An arginine on a helix, long and positively charged, lies at the heart of this site on a bacterial DUF3811 domain-containing protein. Our binder is an antibody Fv. Every structure and binding effect here is computed, not measured.

Target: MTRLTNLTAAEKKFLDEAVAAAERVSGKKLNQQNRHIVLNRARAQIESQRHADRQRALHDEERQQADFTWSRPRAPRR

Starting design: VH: QVQLVQSGAEVKKPGASVKVSCKAFGYTLTFLIIHWVRQAPGQGLEWVGWIYLNRGTTRYAQKFQGRVTMTRDTSISTAYMELSRLRSDDTAVYYCARDFITEGENAGSWGQGTMVTVSS VL: DIQMTQSPSSVSASVGDRVTIACQASQYVDIFLNWYQQRPGKAPQLLIYAASNLQSGVPSRFSGSGSGTDFTLTINSLQPEDFATYYCQQDLNLLLTFGGGTKLEIK

The predicted pose of the binder on its target:
Amino acid sequence: MTRLTNLTAAEKKFLDEAVAAAERVSGKKLNQQNRHIVLNRARAQIESQRHADRQRALHDEERQQADFTWSRPRAPRR
Amino acid sequence: QVQLVQSGAEVKKPGASVKVSCKAFGYTLTFLIIHWVRQAPGQGLEWVGWIYLNRGTTRYAQKFQGRVTMTRDTSISTAYMELSRLRSDDTAVYYCARDFITEGENAGSWGQGTMVTVSS
Amino acid sequence: DIQMTQSPSSVSASVGDRVTIACQASQYVDIFLNWYQQRPGKAPQLLIYAASNLQSGVPSRFSGSGSGTDFTLTINSLQPEDFATYYCQQDLNLLLTFGGGTKLEIK
């Protein structure tokens, strides 16, 4: 179960766009249940993007730390 | 009316890779999510993952992490699933399916399935 | 991962009978539970979405109920064309899992 907090402006816009797109496809305003369904999917996509961004940031940090160990001792085999 | 048309059957040897395509007709790509689901002979349905065609964002079932890659080509409205290091228990029909959205003409559409047989 | 336990695994019934199929999630899934019908040699078809909503074109003899962890598919007045396998599937947070299936055989 994913709980989203502190949505960015871009993330809020993404949620709004998801609802608007679904209303365009259906040709009518979403009722509460259909809105709930659409938002469940849109939030899952936001969480997928946040996860990908965190993994990219961790990879970049590992590279920075490897470069920072400038005398670069060999990693121990043990 | 959305139709999903998949590439043809494949026969592969263990250790090879397979790439299955799923072409979507009759819609825009704005918020389309394509799921991949497989079914081994005589077995139940197993979710492999999804791809969001607009941004290319993916999510894979844990069982397939490291062996599956889902991509898309938005210019031809096509999703792809590639499964590597094949083994005999990957033999299955592989379906693409449009993710459920609110009730409408396109909800719940499935491709016809692609049989992938892995044998020596 | 959320596991879906479906029961029974198979059932034999007569035309006109009422059949009930159960599905239990290992964790709370809100209303995010779907039901599919699969006839032999065919792709699955959506019957019920969001626990209780009939997909367009599905006969009214099909109904779904439940929320949270316990869900039920009911077929009232079973017809010969209802011979198929039925799957429940949760999609909370778009991380899908299917139940093991229920094979319905018509006597």

H: and L: mark the binder's heavy and light chains, each numbered sequentially. Unprefixed residues, such as that arginine, Arg41, are the target's. The reference is the best design so far.

## Variant 1

Q: Would you expect isoleucine in place of H:Asp99 and leucine in place of L:Ile31 to help engagement?

A: No, they are predicted to hinder it. In the reference, H:Asp99 forms a salt bridge with Arg41, and L:Ile31 rests against Gln33 and His36. Losing the charge pair may matter, but the variant cannot be placed reliably on the target.

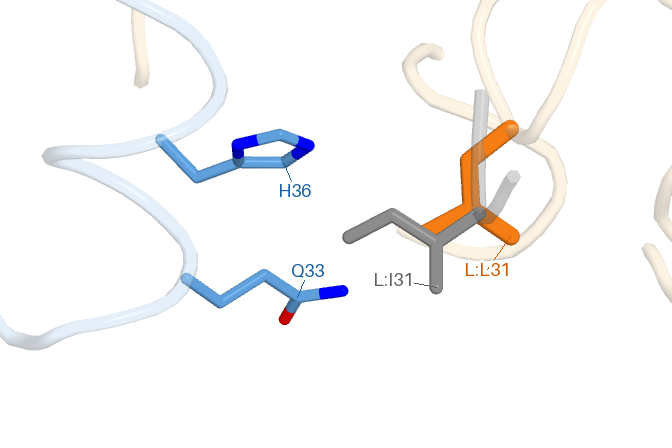
Leucine in place of L:Ile31 near Gln33 and His36, with the old side chain gray, the new orange and the target blue. Only one of the repeated predictions is pictured each time, with dashes for its possible hydrogen bonds; the text counts only contacts that most of the models share.

## Variant 2

Q: How would you describe the impact of valine in place of H:Arg55, glycine in place of L:Asn93 and glutamine in place of L:Leu94?

A: Negative, by prediction. The original residues meet Phe14, Asn40 and Arg41, respectively. The new complex is too uncertain to show which contact suffers.

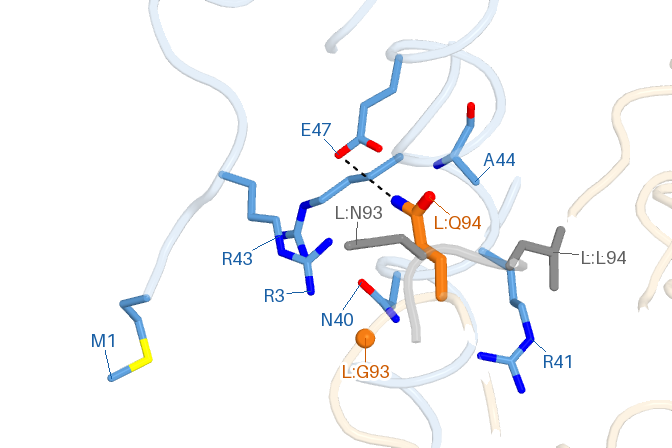
Glycine at L:93 and glutamine at L:94, with Asn40, Arg41 and Ala44.

## Variant 3

Q: Do phenylalanine in place of H:Tyr52 and leucine in place of H:Gly104 bring stronger binding?

A: Yes, stronger binding is predicted, and both carry forward. The CDR-H2 ring sheds its hydroxyl and still meets Phe14 and Gln45, while H:104 in CDR-H3 has no stable contact before or after. The contacts leave the gain unexplained.

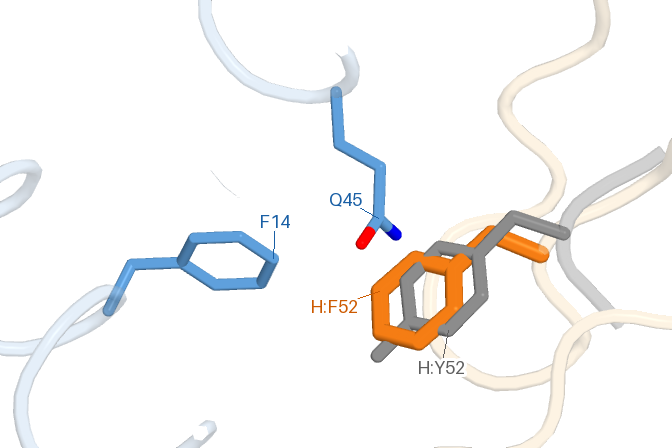
Phenylalanine in place of H:Tyr52, with Phe14 and Gln45.

## Variant 4

Q: Are aspartate in place of H:Phe100 and asparagine in place of L:Ser52 likely to hurt?

A: No, they are predicted to help, and both are kept. H:100 trades packing against Arg41 for a backbone hydrogen bond, and its negative charge plausibly suits the arginine. L:Asn52 only grazes Gln33. Elsewhere, H:Ile101 gains Ala42, though L:Asp91 loses its salt bridge with Arg41.

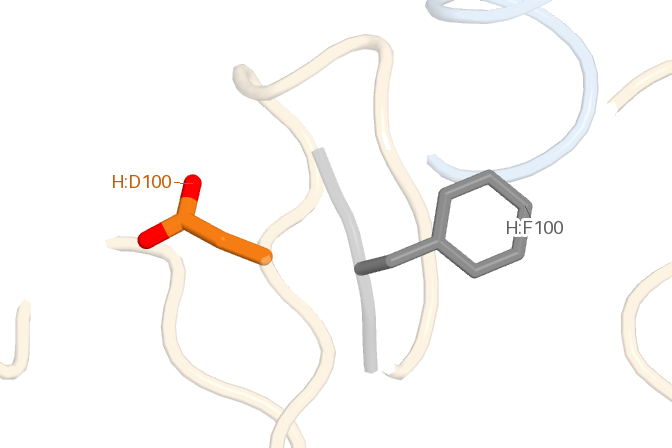
Aspartate in place of H:Phe100, with the old binder overlaid on the new pose.

## Variant 5

Q: Should we expect serine in place of H:Asn54, with leucines in place of H:Glu103 and H:Ala107, to change binding?

A: Yes, for the better in the model, making this the reference. H:103 keeps its backbone bond to Arg41, and the other two make no lasting contact. The benefit may be indirect: among other shifts, H:Thr58 regains a backbone bond to Ser48 and L:Ile31 reaches Ile37.

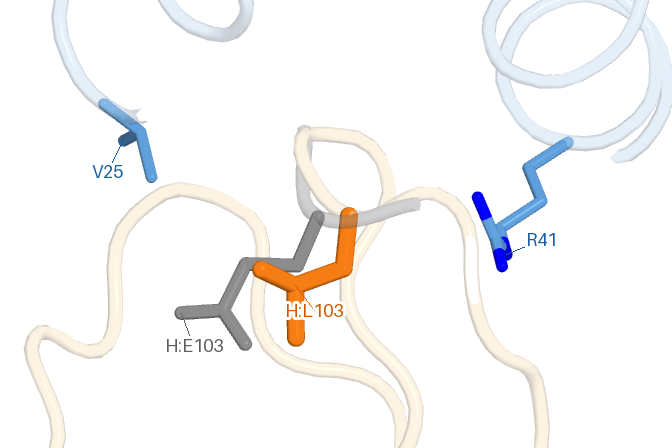
Leucine in place of H:Glu103, with Val25 and Arg41.

## Variant 6

Q: What do you predict for tyrosine in place of H:Phe52 and tryptophan in place of H:Leu103?

A: Weaker engagement is expected, so the reference stands. Tyrosine keeps the same partners and tryptophan adds Val25, but H:Arg55 loses Phe14, perhaps the costlier change.

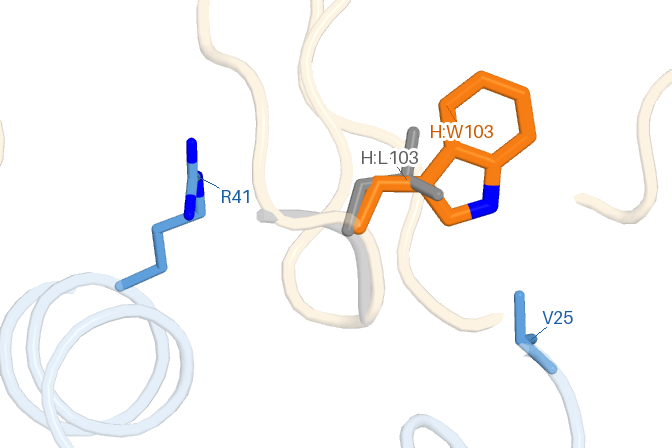
Tryptophan in place of H:Leu103, with Val25 and Arg41.

## Variant 7

Q: Would you expect tryptophan in place of H:Asp99, serine in place of H:Asp100 and tyrosine in place of L:Asn93 to help?

A: No, predicted engagement falls sharply. Tryptophan lies against Arg41 without the salt bridge, serine loses the backbone bond to it, and tyrosine swaps a bond to Asn40 for contact with Met1. Removing two acids near the arginine is a likely cause.

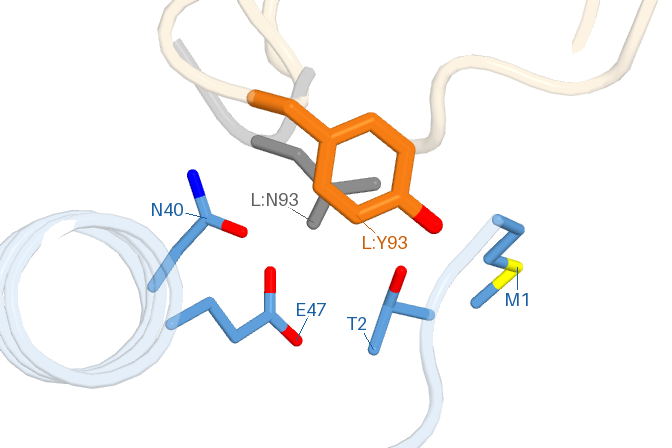
Tyrosine in place of L:Asn93, with Met1 and Asn40.

## Variant 8

Q: What is the impact of proline in place of H:Trp50, phenylalanine in place of H:Ile101 and leucine in place of H:Thr102?

A: Negative, as computed. Proline gives up tryptophan's contacts with Ala44 and Ser48. The larger CDR-H3 residues add Ala18, Val38 and Val25, but H:101, H:Phe52 and H:Arg55 all leave Phe14. The additions apparently cannot repay those losses.

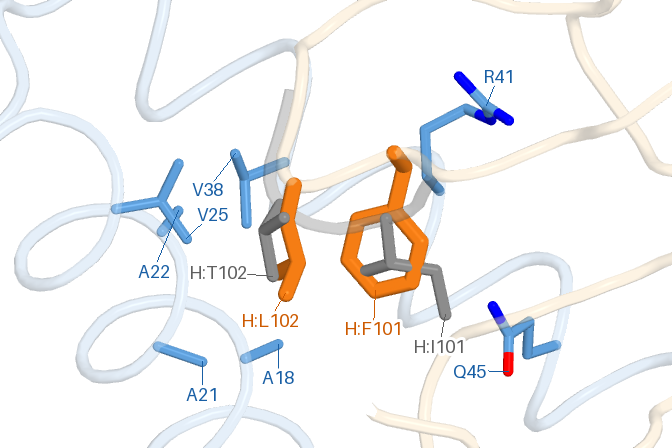
Phenylalanine at H:101 and leucine at H:102, with Ala18, Val25, Val38 and Arg41.

## Variant 9

Q: Do methionine in place of H:Thr102, alanine in place of L:Ile31 and glutamine in place of L:Leu94 strengthen binding?

A: No, modelled binding weakens. Methionine adds Val25 and glutamine keeps Ala44, but alanine, presumably too short, loses Gln33 and Ile37. Hydrogen bonds from CDR-H2 to Gln45 and Ser48 also disappear.

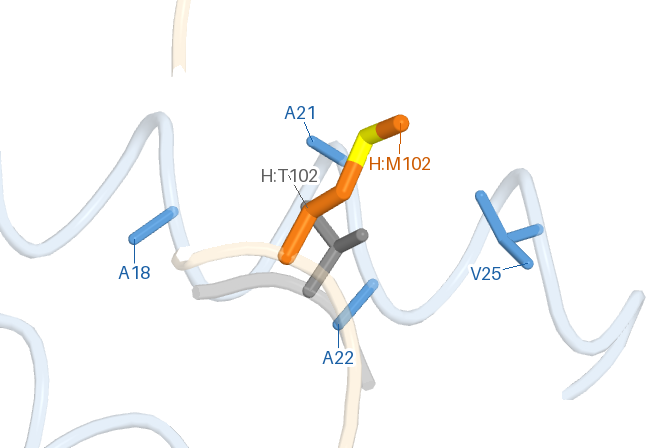
Methionine in place of H:Thr102, with Ala21, Ala22 and Val25.

## Variant 10

Q: Could methionine in place of H:Phe31, tyrosine in place of H:Thr57 and glutamine in place of H:Asp100 hurt the interaction?

A: Yes, the predicted harm is large. Methionine holds Phe14 but loses Ala18 and Ala21, and tyrosine reaches Ala52 but forfeits the hydrogen bond to Gln45. Glutamine keeps the backbone bond to Arg41 without the charge. Any of these could contribute.

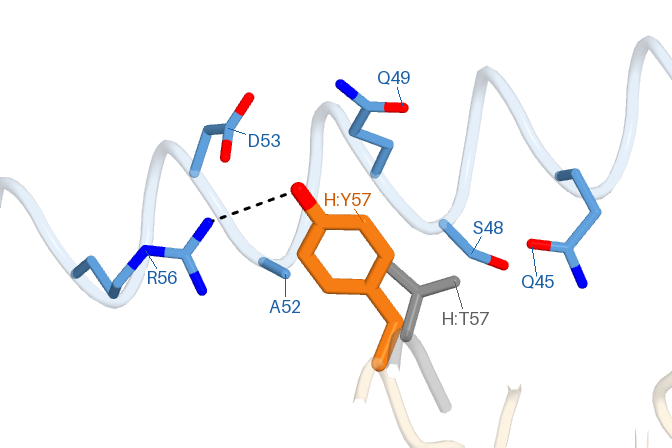
Tyrosine in place of H:Thr57, with Gln45, Gln49 and Ala52.

## Variant 11

Q: Should phenylalanine in place of H:Arg55, isoleucine in place of H:Thr102 and serine in place of H:Leu103 leave binding intact, or change it?

A: The prediction is a change for the worse. All three keep their partners, with phenylalanine adding Gln45 and isoleucine Ala18. The cost may lie elsewhere, as H:Thr58 lets go of Ser48 and L:Ile31 of Ile37.

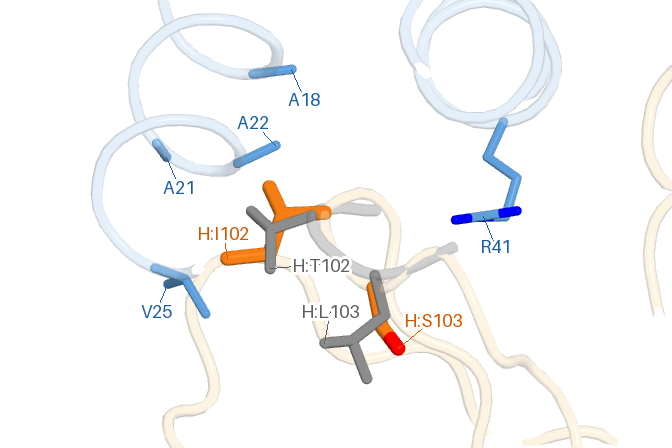
Isoleucine at H:102 and serine at H:103, with Ala18, Ala21, Ala22 and Arg41.

## Variant 12

Q: What follows from phenylalanine in place of H:Leu103 and serine in place of L:Phe32?

A: Much weaker predicted engagement. The CDR-L1 ring spans His36, Ile37 and Asn40, a broad patch that little serine leaves behind. H:103 meanwhile exchanges its backbone bond to Arg41 for contact with Val25, so both mutations may share the blame.

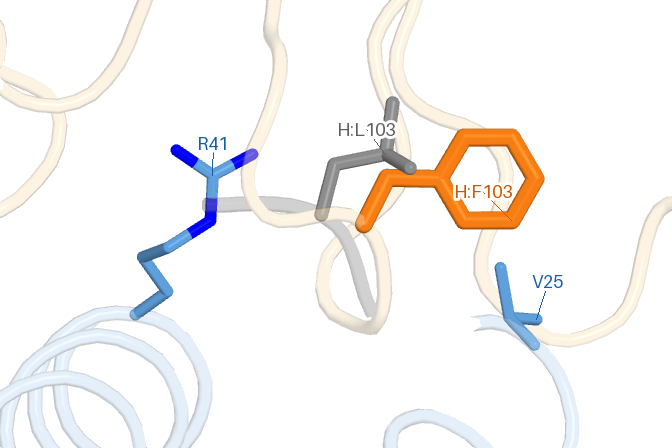
Phenylalanine in place of H:Leu103, with Val25 and Arg41.

## Variant 13

Q: Would you expect lysine in place of H:Asp100 and proline in place of L:Asn93 to help?

A: No, they are expected to hinder engagement greatly. Lysine retains the backbone bond to Arg41, but the like charges may repel. Proline, which constrains the backbone and lacks an amide hydrogen, loses the bond to Asn40.

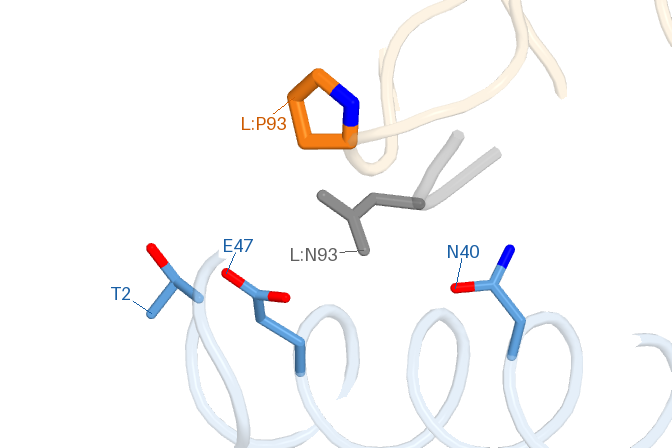
Proline in place of L:Asn93, with Thr2, Asn40 and Glu47.

## Variant 14

Q: How would you describe the impact of valine in place of H:Phe52 and tyrosine in place of L:Ile31?

A: Strongly negative in the model. Tyrosine adds hydrogen bonds to His36 and the Gln33 backbone, though L:Asp30 loses its own to His36. Valine keeps only Gln45, and H:Arg55 also leaves Phe14. Uncovering that ring may outweigh the new bonds.

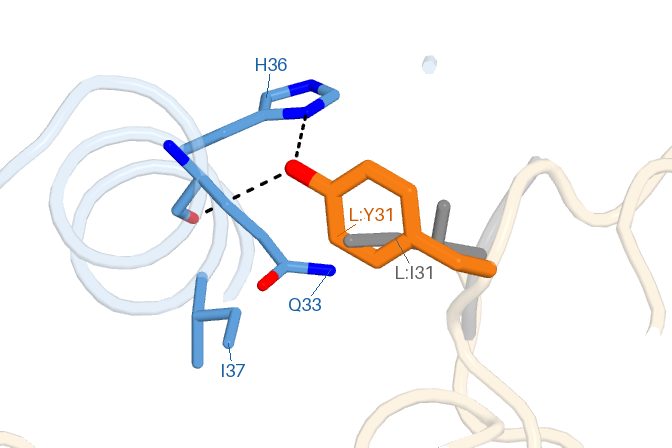
Tyrosine in place of L:Ile31, with Gln33, His36 and Ile37.

## Variant 15

Q: Do isoleucine in place of H:Arg55 and tyrosine in place of H:Asp100 bring stronger binding?

A: No, computed binding is far weaker. Isoleucine abandons Phe14 and merely brushes Gln49, and H:Ile101 loses Phe14 too. Tyrosine preserves the backbone bond to Arg41, so aspartate's charge may again be missed.

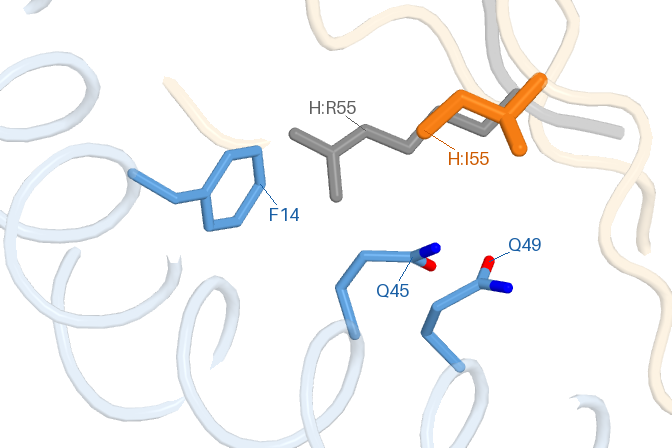
Isoleucine in place of H:Arg55, with Phe14, Gln45 and Gln49.

## Variant 16

Q: Are tyrosine in place of H:Phe31, valine in place of H:Thr102 and glycine in place of L:Asn93 likely to hurt?

A: No, the predicted interaction stays about the same, and the reference is retained. Tyrosine loses Phe14 but covers Ala18 and Ala21. Valine, shaped like threonine, keeps Ala21 and Ala22, and glycine still bonds to Asn40 through its backbone.

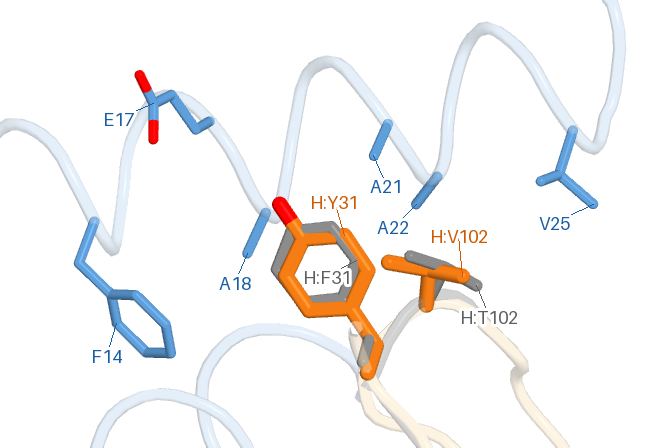
Tyrosine at H:31 and valine at H:102, with Phe14, Ala18, Ala21 and Ala22.

## What the target wants

The best design is variant 5, which includes the mutations of variants 3 and 4. It is predicted to bind far better than the start, with a confidently modelled interface.

Final design: VH: QVQLVQSGAEVKKPGASVKVSCKAFGYTLTFLIIHWVRQAPGQGLEWVGWIFLSRGTTRYAQKFQGRVTMTRDTSISTAYMELSRLRSDDTAVYYCARDDITLLENLGSWGQGTMVTVSS VL: DIQMTQSPSSVSASVGDRVTIACQASQYVDIFLNWYQQRPGKAPQLLIYAANNLQSGVPSRFSGSGSGTDFTLTINSLQPEDFATYYCQQDLNLLLTFGGGTKLEIK

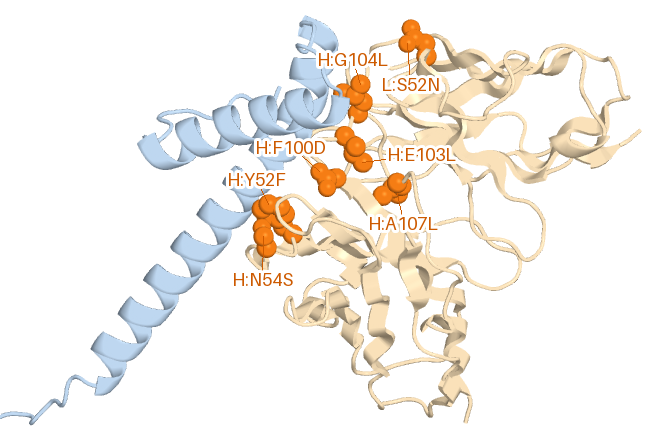
The final complex, with the target pale blue, the binder pale orange and mutated side chains as orange spheres.

Because mutations always come in groups here, each position's role is an inference. The predictions favor surrounding Arg41 with CDR-H3: a salt bridge from H:Asp99, a second acid at H:100, and backbone bonds from H:100 and H:103 to H:105. They favor covering Phe14 with H:Phe52, H:Arg55 and H:Ile101, and meeting the nearby alanines with an aromatic at H:31 and a compact branched residue at H:102.

They also favor keeping H:Trp50 against Ala44 and Ser48, hydrophobic L:Ile31 and L:Phe32 against Ile37, and the CDR-L3 backbone bonded to Asn40. They argue against removing either CDR-H3 aspartate, shrinking the interface aromatics or putting proline at contact positions. Extra bulk at H:102 or H:103 can reach Val25, but no variant that does so is predicted to improve binding.